Side-chain changes in a minibinder against 7-carboxy-7-deazaguanine synthase

A tyrosine on a short, largely nonpolar helix near the C-terminus marked the binding site on the target, 7-carboxy-7-deazaguanine synthase from Archaeoglobus fulgidus. All structures and binding changes described here were computational predictions, not experimental observations.

Target sequence: MRANLIEIFESIQGEGFYIGVRQLFVRFAGCNLNCYYCDTPKTSENCLDLTANRTLKNPVSAEYVQGRIDSSKVHSVCFTGGEPMLQAEFIASLSKTHPFYLESNMTLPEKAKKLKFCDYVAGDLKVREAGLKNYDEVFQKTVKCFKVLRNTRRRKTFCKIVLPDKFDADEVLNSAYEIKNYVFGFVLQPVFGSRVEKILKLQKRMIDFADTRVIPQVHKYLGVR

Starting binder sequence: GDPYERKPLTAQAQEEMVELLYLFSELEEARGAGDRARERRLRAEAVRVFQAFLRTIFGPGIDTRFALH

Structure prediction before any mutation:
């Protein structure tokens, strides 16, 4: 099995419920969404293995990635990217010598079925103001993905909601309420550079039904990986 | 136990995260103004507050170092 990767590196997680956890990040190229704010390339000629100080030609083998997993002193391996579900078969070919942590847009329910073995899932719930074409269809796929990869005794699943400056708080609440039984909690994440007061007000409304935290992308603000 | 197990959100941790959010707002203002000296000072303060936040939720033994590039 081989996959197109952008980077491999070891660092602390800068966002989400597990902010501060030391992970090996495996960042995939390519995404099934065309979010205008997404900077992940569709393809990449090379993968940068930053911690190993190597440049690899894409596609990268599962054997290489497995070796990096096995040699790392981390809590978990974070599959991120673009959209790692597009490479579900590649991820499934790896041996879990560390826990697997999935960061996903949660819009590919058939691929999600192949990733139930993941130990942690950080799933996105997109808001209408993210500008996605066919928002209602995307939301229905997202509900299906959270149901497939729901929180269990063996899998810890939370929802991350990226919020721009302008958003419909009632709509966000209703959307979160529809998936609340599939997750142990929510993270409200301000879009990079956005104001936080409205998000803090939304947090106060959401704590009525779920563990809800406001956590930014710390690594982006600090200029680190 | 697992030092990274999910922890309750304490009042101190919430306050530290709110402080960090406002520091990040100031950092963006300094960057937009081209004030590199202020940007460096705010970034250093933000790192310090973030490390305090991590120690609050995980305890004093946590490794708070980033992969810096």
């Amino acid at each position: 099995m081989r996959a197109n990767l952008i980077e491999i590196f070891e660092s602390i997680q800068g966002e989400g419920f597990y902010i501060g956890v030391r992970q090996l990040f495996v960042r995939f190229a390519g995404c099934n969404l065309n979010c205008y704010y997404c900077d992940t390339p569709k393809t990449s000629e090379n993968c940068l293995d930053l911690t190993a100080n190597r440049t690899l030609k894409n596609p990268v083998s599962a054997e290489y990635v497995q070796g990096r997993i096995d040699s790392s002193k981390v809590h978990s391996v974070c599959f991120t990217g673009g959209e790692p579900m597009l490479q579900a078969e590649f991820i499934a070919s790896l041996s879990k010598t560390h826990p697997f942590y999935l960061e996903s847009n949660m819009t590919l329910p058939e691929k999600a079925k192949k990733l139930k073995f993941c130990d942690y899932v950080a799933g996105d719930l997109k808001v209408r103001e993210a500008g996605l074409k066919n928002y209602d269809e995307v939301f229905q796929k997202t509900v299906k993905c959270f149901k497939v990869l729901r929180n269990t005794r063996r899998r810890k699943t939370f929802c991350k909601i990226v919020l721009p400056d302008k958003f419909d708080a009632d709509e966000v609440l209703n959307s979160a309420y529809e998936i609340k039984n599939y997750v142990f909690g929510f993270v409200l994440q301000p879009v990079f550079g956005s104001r936080v007061e409205k998000i803090l007000k939304l947090q106060k409304r959401m704590i009525d039904f779920a563990d809800t935290r406001v956590i930014p992308q710390v690594h982006k603000y600090l200029g680190v990986r | 136990g697992d030092p990274y197990e999910r922890k309750p959100l304490t009042a101190q941790a919430q306050e530290e995260m709110v402080e960090l959010l406002y520091l990040f707002s100031e950092l963006e203002e300094a960057r937009g103004a081209g004030d590199r000296a202020r940007e460096r000072r705010l970034r250093a303060e933000a790192v310090r507050v973030f490390q305090a936040f991590l120690r609050t939720i995980f305890g004093p033994g946590i490794d708070t170092r980033f992969a810096l590039h």

The 69-residue binder met the target with two helices and a loop at each end. Each variant was made from the best design so far and compared with it, and changes were carried forward only where stated.

Variant 1. Gln14Leu replaced a glutamine in the binder's first helix that hydrogen-bonded to target Gln203. The variant underperformed severely in silico, and no reliable binding arrangement emerged. A nonpolar side chain may have suited this polar neighbour poorly.

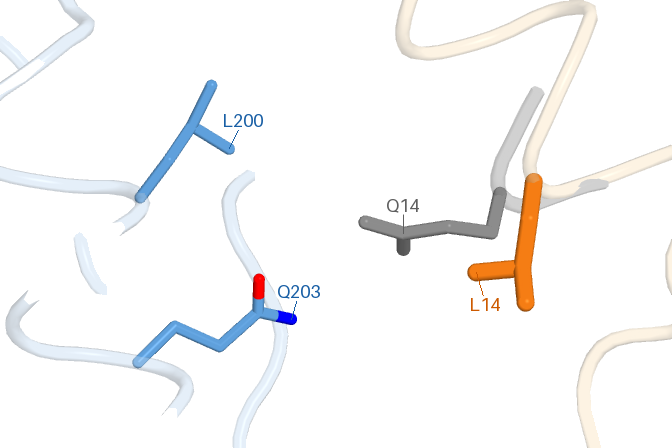
Gln14Leu is shown near target Leu200 and Gln203, with the old side chain gray, the new one orange and target residues blue. Throughout, dashed lines are the polar contacts of just the one model drawn; the text counts only contacts that most of the models share.

Variant 2. Phe50Ala and Leu68Ile came together. Phe50, in the second helix, had rested against target Ile12, Ile19 and Val218, while loop residue Leu68 grazed target Val224. In silico, the pair underperformed by a wide margin, leaving the binder's placement uncertain. Losing the large ring was a plausible cause, although the changes were not separated.

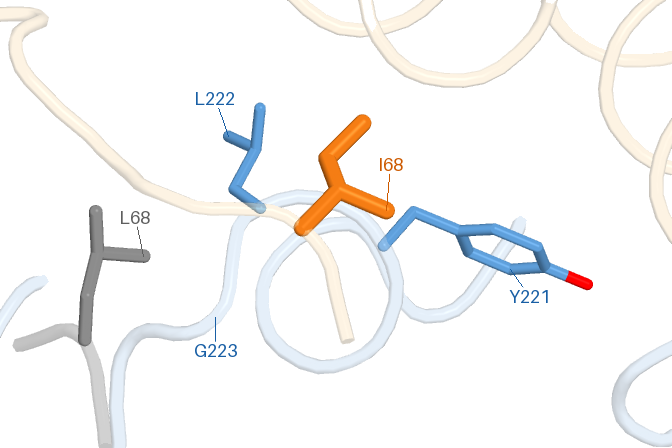
Leu68Ile is shown near target Tyr221, Leu222 and Gly223, with the old binder laid onto the new pose.

Variant 3. Phe50Val alone changed the ring that lay against target Ile12, Ile19 and Val218. It greatly underperformed in silico and gave no trustworthy complex. Valine was probably too short to span this hydrophobic patch.

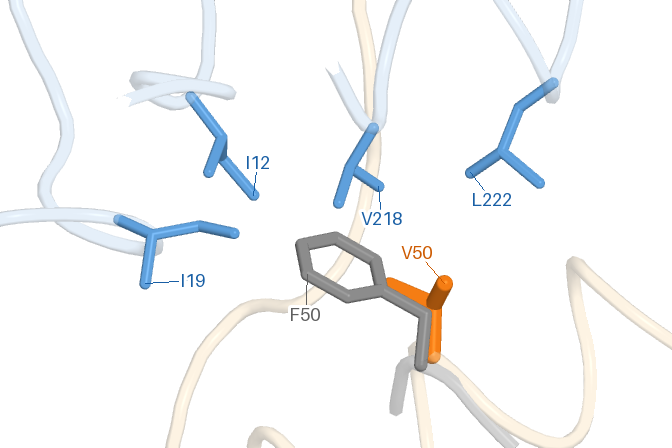
Phe50Val is shown with target Ile12, Ile19, Val218 and Leu222.

Variant 4. Glu28Leu replaced a first-helix glutamate lying against target Tyr221. This variant outperformed the start in silico and became the best design so far. Leu28 kept that contact and also reached target Phe192, suggesting that the two aromatic rings preferred a hydrocarbon neighbour to a charge.

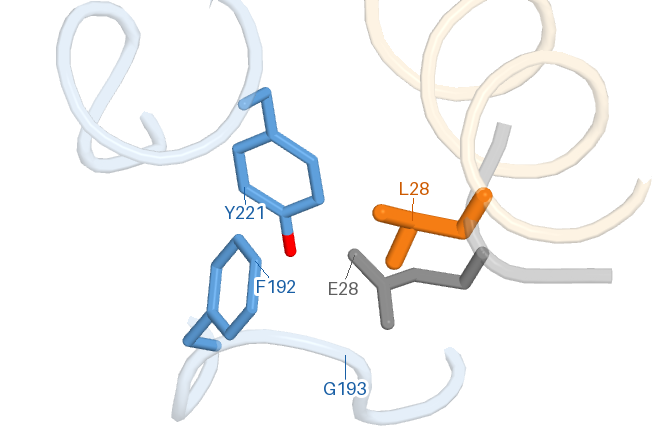
Glu28Leu is shown with target Phe192, Gly193 and Tyr221.

Variant 5. Phe66Leu altered a residue in the binder's C-terminal loop that covered target Ile12, Gly20, Val21 and Arg22. It underperformed in silico. Leucine retained only target Ile12 and Arg22, and binder Leu54 lost target Gly20. The broader ring probably covered this surface more fully.

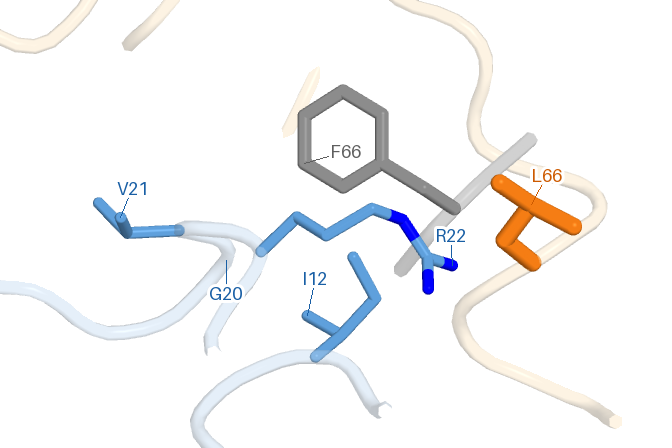
Phe66Leu is shown with target Ile12, Gly20, Val21 and Arg22.

Variant 6. Phe53Met changed a second-helix residue that only brushed target Ile19. The result underperformed markedly in silico. Methionine made the same marginal contact, so local packing did not explain the drop. Among shifts elsewhere, binder Gln14, Met17 and Leu28 lost target Gln203, Pro216 and Phe192, respectively; perhaps the ring had supported the binder's own fold.

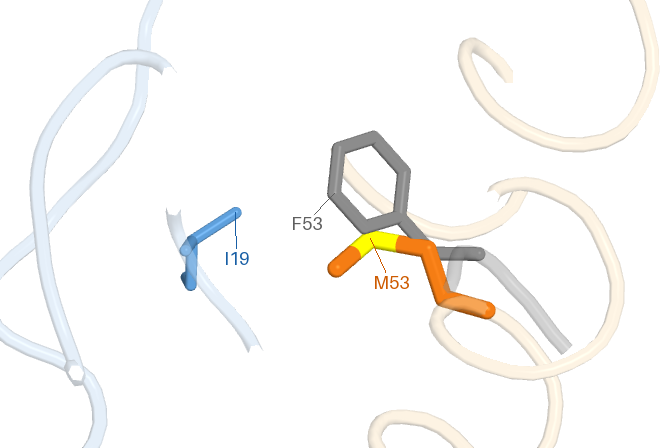
Phe53Met is shown beside target Ile19.

Variant 7. Arg6Val was paired with Phe24Leu. Arg6, in the N-terminal loop, had touched target Phe17 and Phe184 and formed a salt bridge with target Asp211, but lay near the like charge of target Arg213. Phe24, in the first helix, had contacted target Pro216, Val218, Tyr221 and Leu222. The pair slightly outperformed the best design so far in silico and was kept. Val6 nestled among target Phe17, Tyr18 and Phe184, while Leu24 held only target Pro216 and Tyr221, so a gain may have been partly offset by a loss.

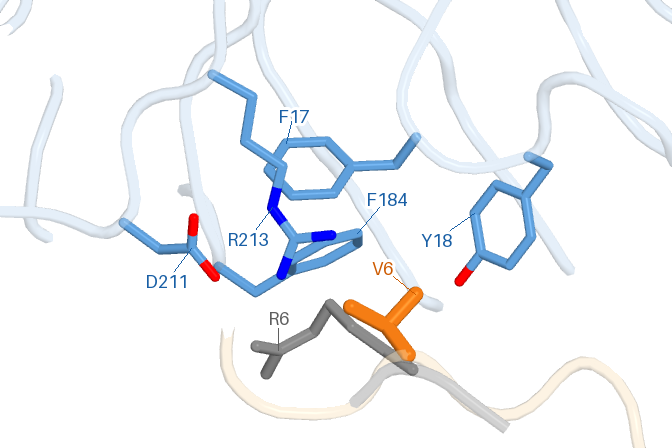
Arg6Val is shown with target Phe17, Tyr18, Phe184, Asp211 and Arg213.

Variant 8. Leu24Phe returned phenylalanine where leucine touched target Pro216 and Tyr221. Outperforming its parent in silico, it was carried forward. The ring regained target Val218 and Leu222, probably through its greater reach. This design differed from variant 4 only by Arg6Val, so valine also helped, perhaps by adding nonpolar contact and removing charge repulsion.

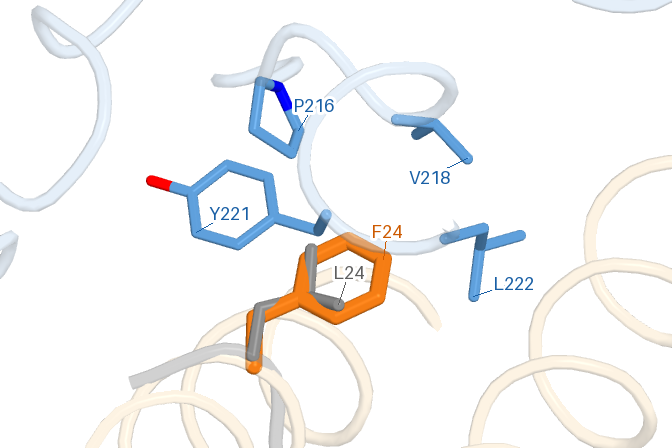
Leu24Phe is shown with target Pro216, Val218, Tyr221 and Leu222.

Variant 9. Phe58Trp enlarged a second-helix residue that skimmed target Phe17, Tyr18, Ile19 and Val21. It outperformed the best design so far in silico and took its place. Tryptophan settled against target Tyr18 and Val21 and hydrogen-bonded to the backbone of target Ile19. Its larger ring and NH donor probably both contributed.

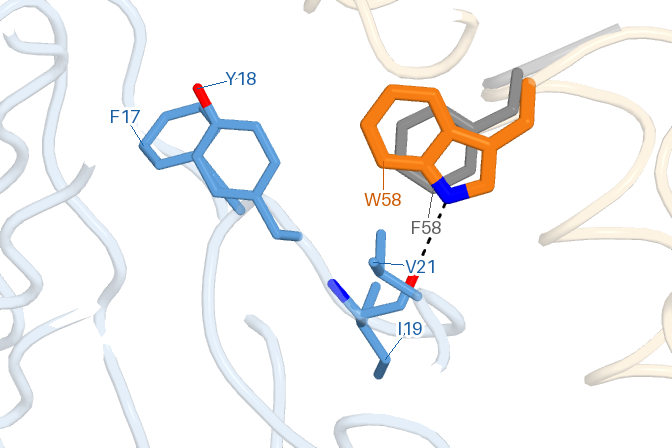
Phe58Trp is shown with target Phe17, Tyr18, Ile19 and Val21.

Variant 10. Gln14Thr shortened the side chain bonded to target Gln203. Performance in silico was about unchanged, although threonine made no lasting target contact. The hydrogen bond therefore seemed dispensable here, and its loss alone was a doubtful explanation for variant 1.

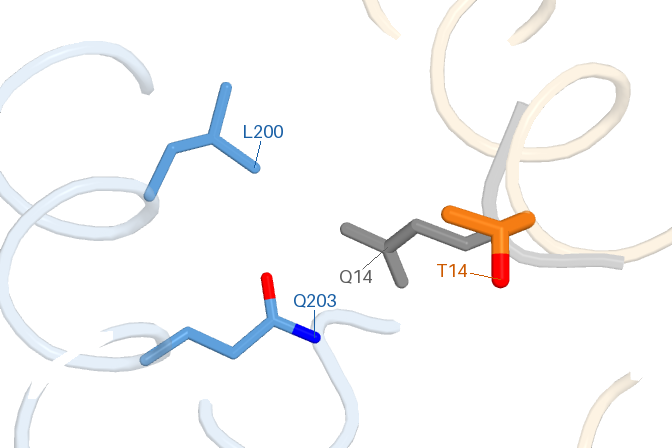
Gln14Thr is shown with target Leu200 and Gln203.

Variant 11. Tyr4Leu replaced a loop tyrosine resting on target Val21 and His75. The variant roughly matched its parent in silico. Leucine kept both contacts and added target Tyr18 and a backbone hydrogen bond to target Tyr120. Losses elsewhere, including binder Leu28 against target Phe192, may have cancelled these gains.

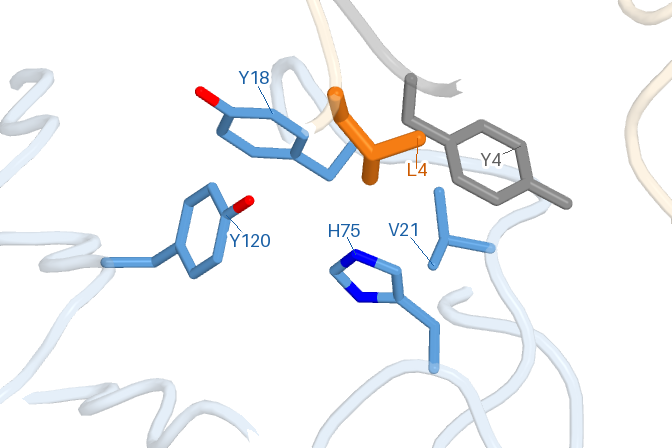
Tyr4Leu is shown with target Tyr18, Val21, His75 and Tyr120.

Variant 12. Tyr4His was combined with Lys7Tyr in the same loop. Tyr4 had touched target Val21 and His75, and Lys7 had made a backbone hydrogen bond to target Arg213. Together the changes underperformed in silico. Tyr7 kept that bond and leaned on the arginine, while His4 traded its partners for packing and a hydrogen bond with target Tyr120. That trade may have been costly, but either change could have been responsible.

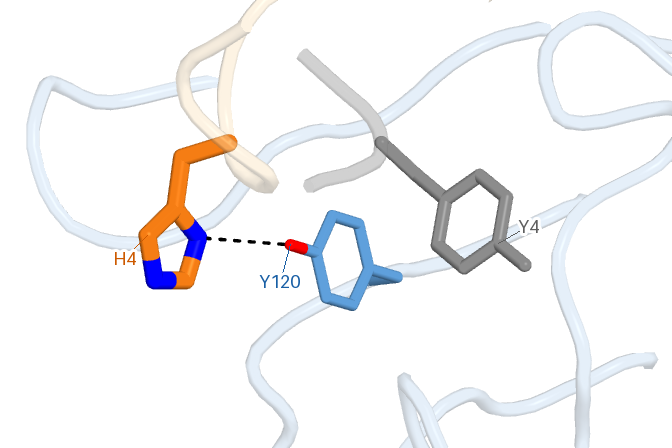
Tyr4His is shown beside target Tyr120, with the old binder laid onto the new pose.

Variant 13. Phe50Ile changed the ring then contacting target Ile19 and Val218. It came out about level in silico, with isoleucine retaining only target Val218. Being larger than valine may have sufficed, or the changes adopted since variant 3 may have made this position more tolerant.

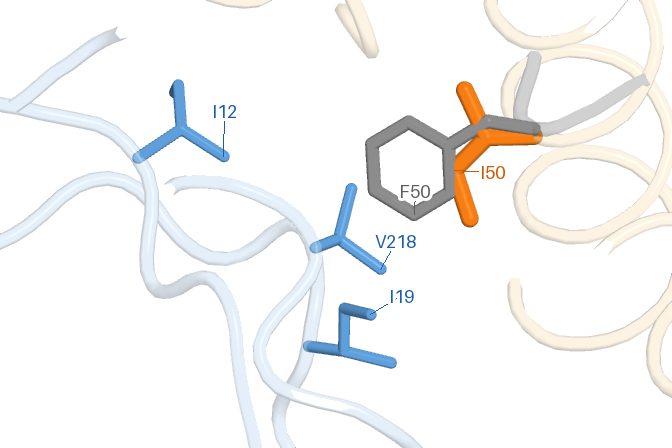
Phe50Ile is shown with target Ile12, Ile19 and Val218.

Variant 14. Leu20Tyr enlarged a first-helix residue that scarcely reached target Val218. In silico, it underperformed. Tyrosine met target Pro216 and hydrogen-bonded to the backbone of target Val214, but binder Met17 shifted from target Ile215 and Pro216 to target Gln203, Arg213 and Val214. The ring apparently displaced a well-seated neighbour.

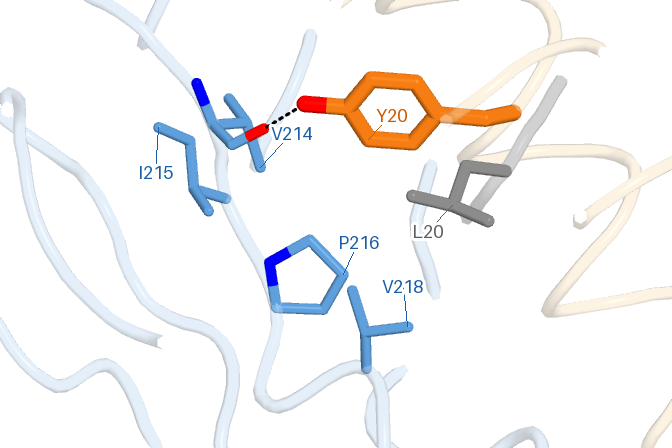
Leu20Tyr is shown with target Val214, Ile215, Pro216 and Val218.

Variant 15. Phe24Leu was paired with His69Ser. Phe24 had spanned target Pro216, Val218, Tyr221 and Leu222, while the terminal His69 grazed target Arg225. The pair made little difference in silico. Leu24 kept only target Tyr221, and Ser69 brushed target Gly223 and Arg225. Given variant 8, serine or new contacts elsewhere, such as binder Tyr22 against target Glu197 and Leu200, may have compensated for the missing ring.

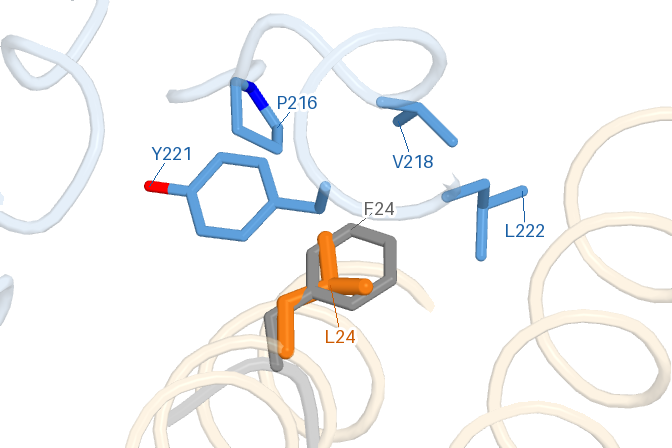
Phe24Leu is shown with target Pro216, Val218, Tyr221 and Leu222.

Variant 16. Arg43His changed a second-helix arginine that lay against target Leu222 and hydrogen-bonded to its backbone. The variant performed on a par with its parent in silico. Histidine reproduced both interactions, suggesting that arginine's length and charge were unnecessary.

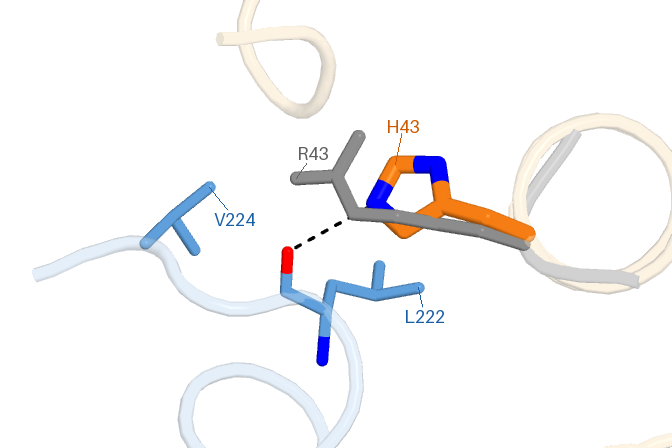
Arg43His is shown with target Leu222 and Val224.

Variant 17. Arg43His, at the same contact with target Leu222, was combined with Ala67Glu, at a loop position without a steady target partner. This pair outperformed the best design so far in silico, and both changes were kept. His43 preserved arginine's interactions, while Glu67 only skimmed target Gly223, Val224 and Arg225. Nearby, binder Leu68 gained target Leu222, and binder His69 bonded backbone to backbone with target Gly223. Since Arg43His alone was neutral, glutamate probably made the difference, perhaps by drawing the tail toward positively charged target Arg225.

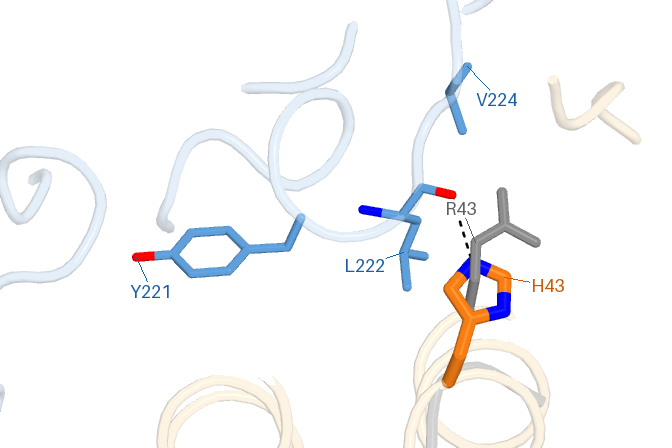
Arg43His is shown with target Tyr221, Leu222 and Val224.

Variant 18. Leu9Gln replaced a loop leucine lying along target Arg213. In silico, the two designs were about equal. Glutamine kept the contact, which apparently did not require a fully nonpolar side chain.

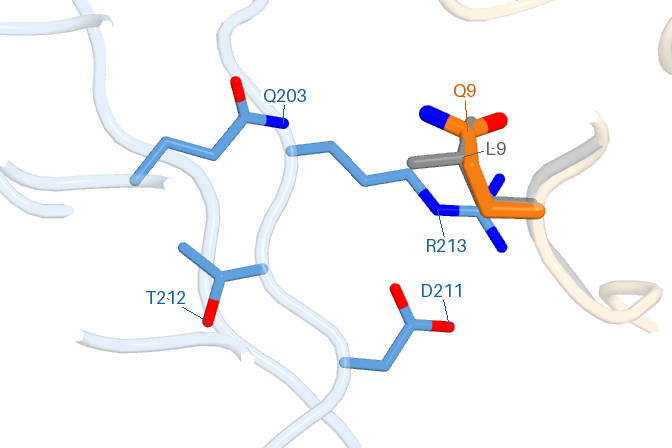
Leu9Gln is shown with target Gln203, Asp211, Thr212 and Arg213.

The best design overall was variant 17, carrying Arg6Val, Glu28Leu, Arg43His, Phe58Trp and Ala67Glu. It far outperformed the start in silico, and its interface was predicted with confidence.

Final binder sequence: GDPYEVKPLTAQAQEEMVELLYLFSELLEARGAGDRARERRLHAEAVRVFQAFLRTIWGPGIDTRFELH

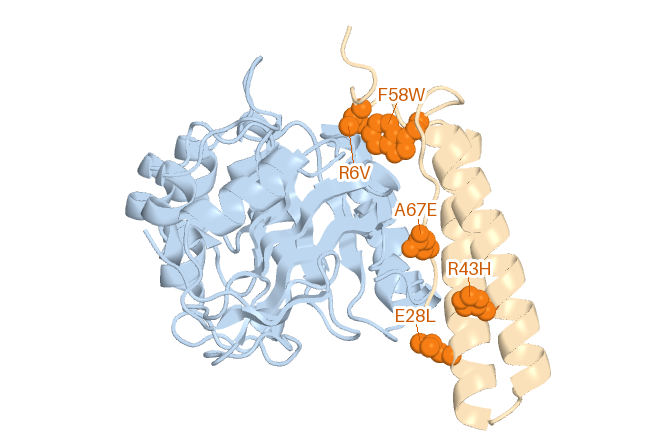
The final complex is shown with the target pale blue, the binder pale orange and side chains differing from the start as orange spheres.

Against this target, the predictions favored broad hydrophobic coverage. Around target Tyr221, that meant an aromatic ring at binder position 24 and leucine rather than glutamate at 28. Across target Ile12 and Phe17 to Val21, it meant valine at binder position 6, a bulky nonpolar residue at 50, tryptophan at 58 and phenylalanine at 66. Polar residues suited the edges: glutamine or threonine at 14, arginine or histidine at 43, and glutamate at 67. The predictions disfavored leucine at 14 or 66, a small side chain at 50, methionine in place of Phe53, and a tyrosine at 20 that moved binder Met17 off target Ile215 and Pro216.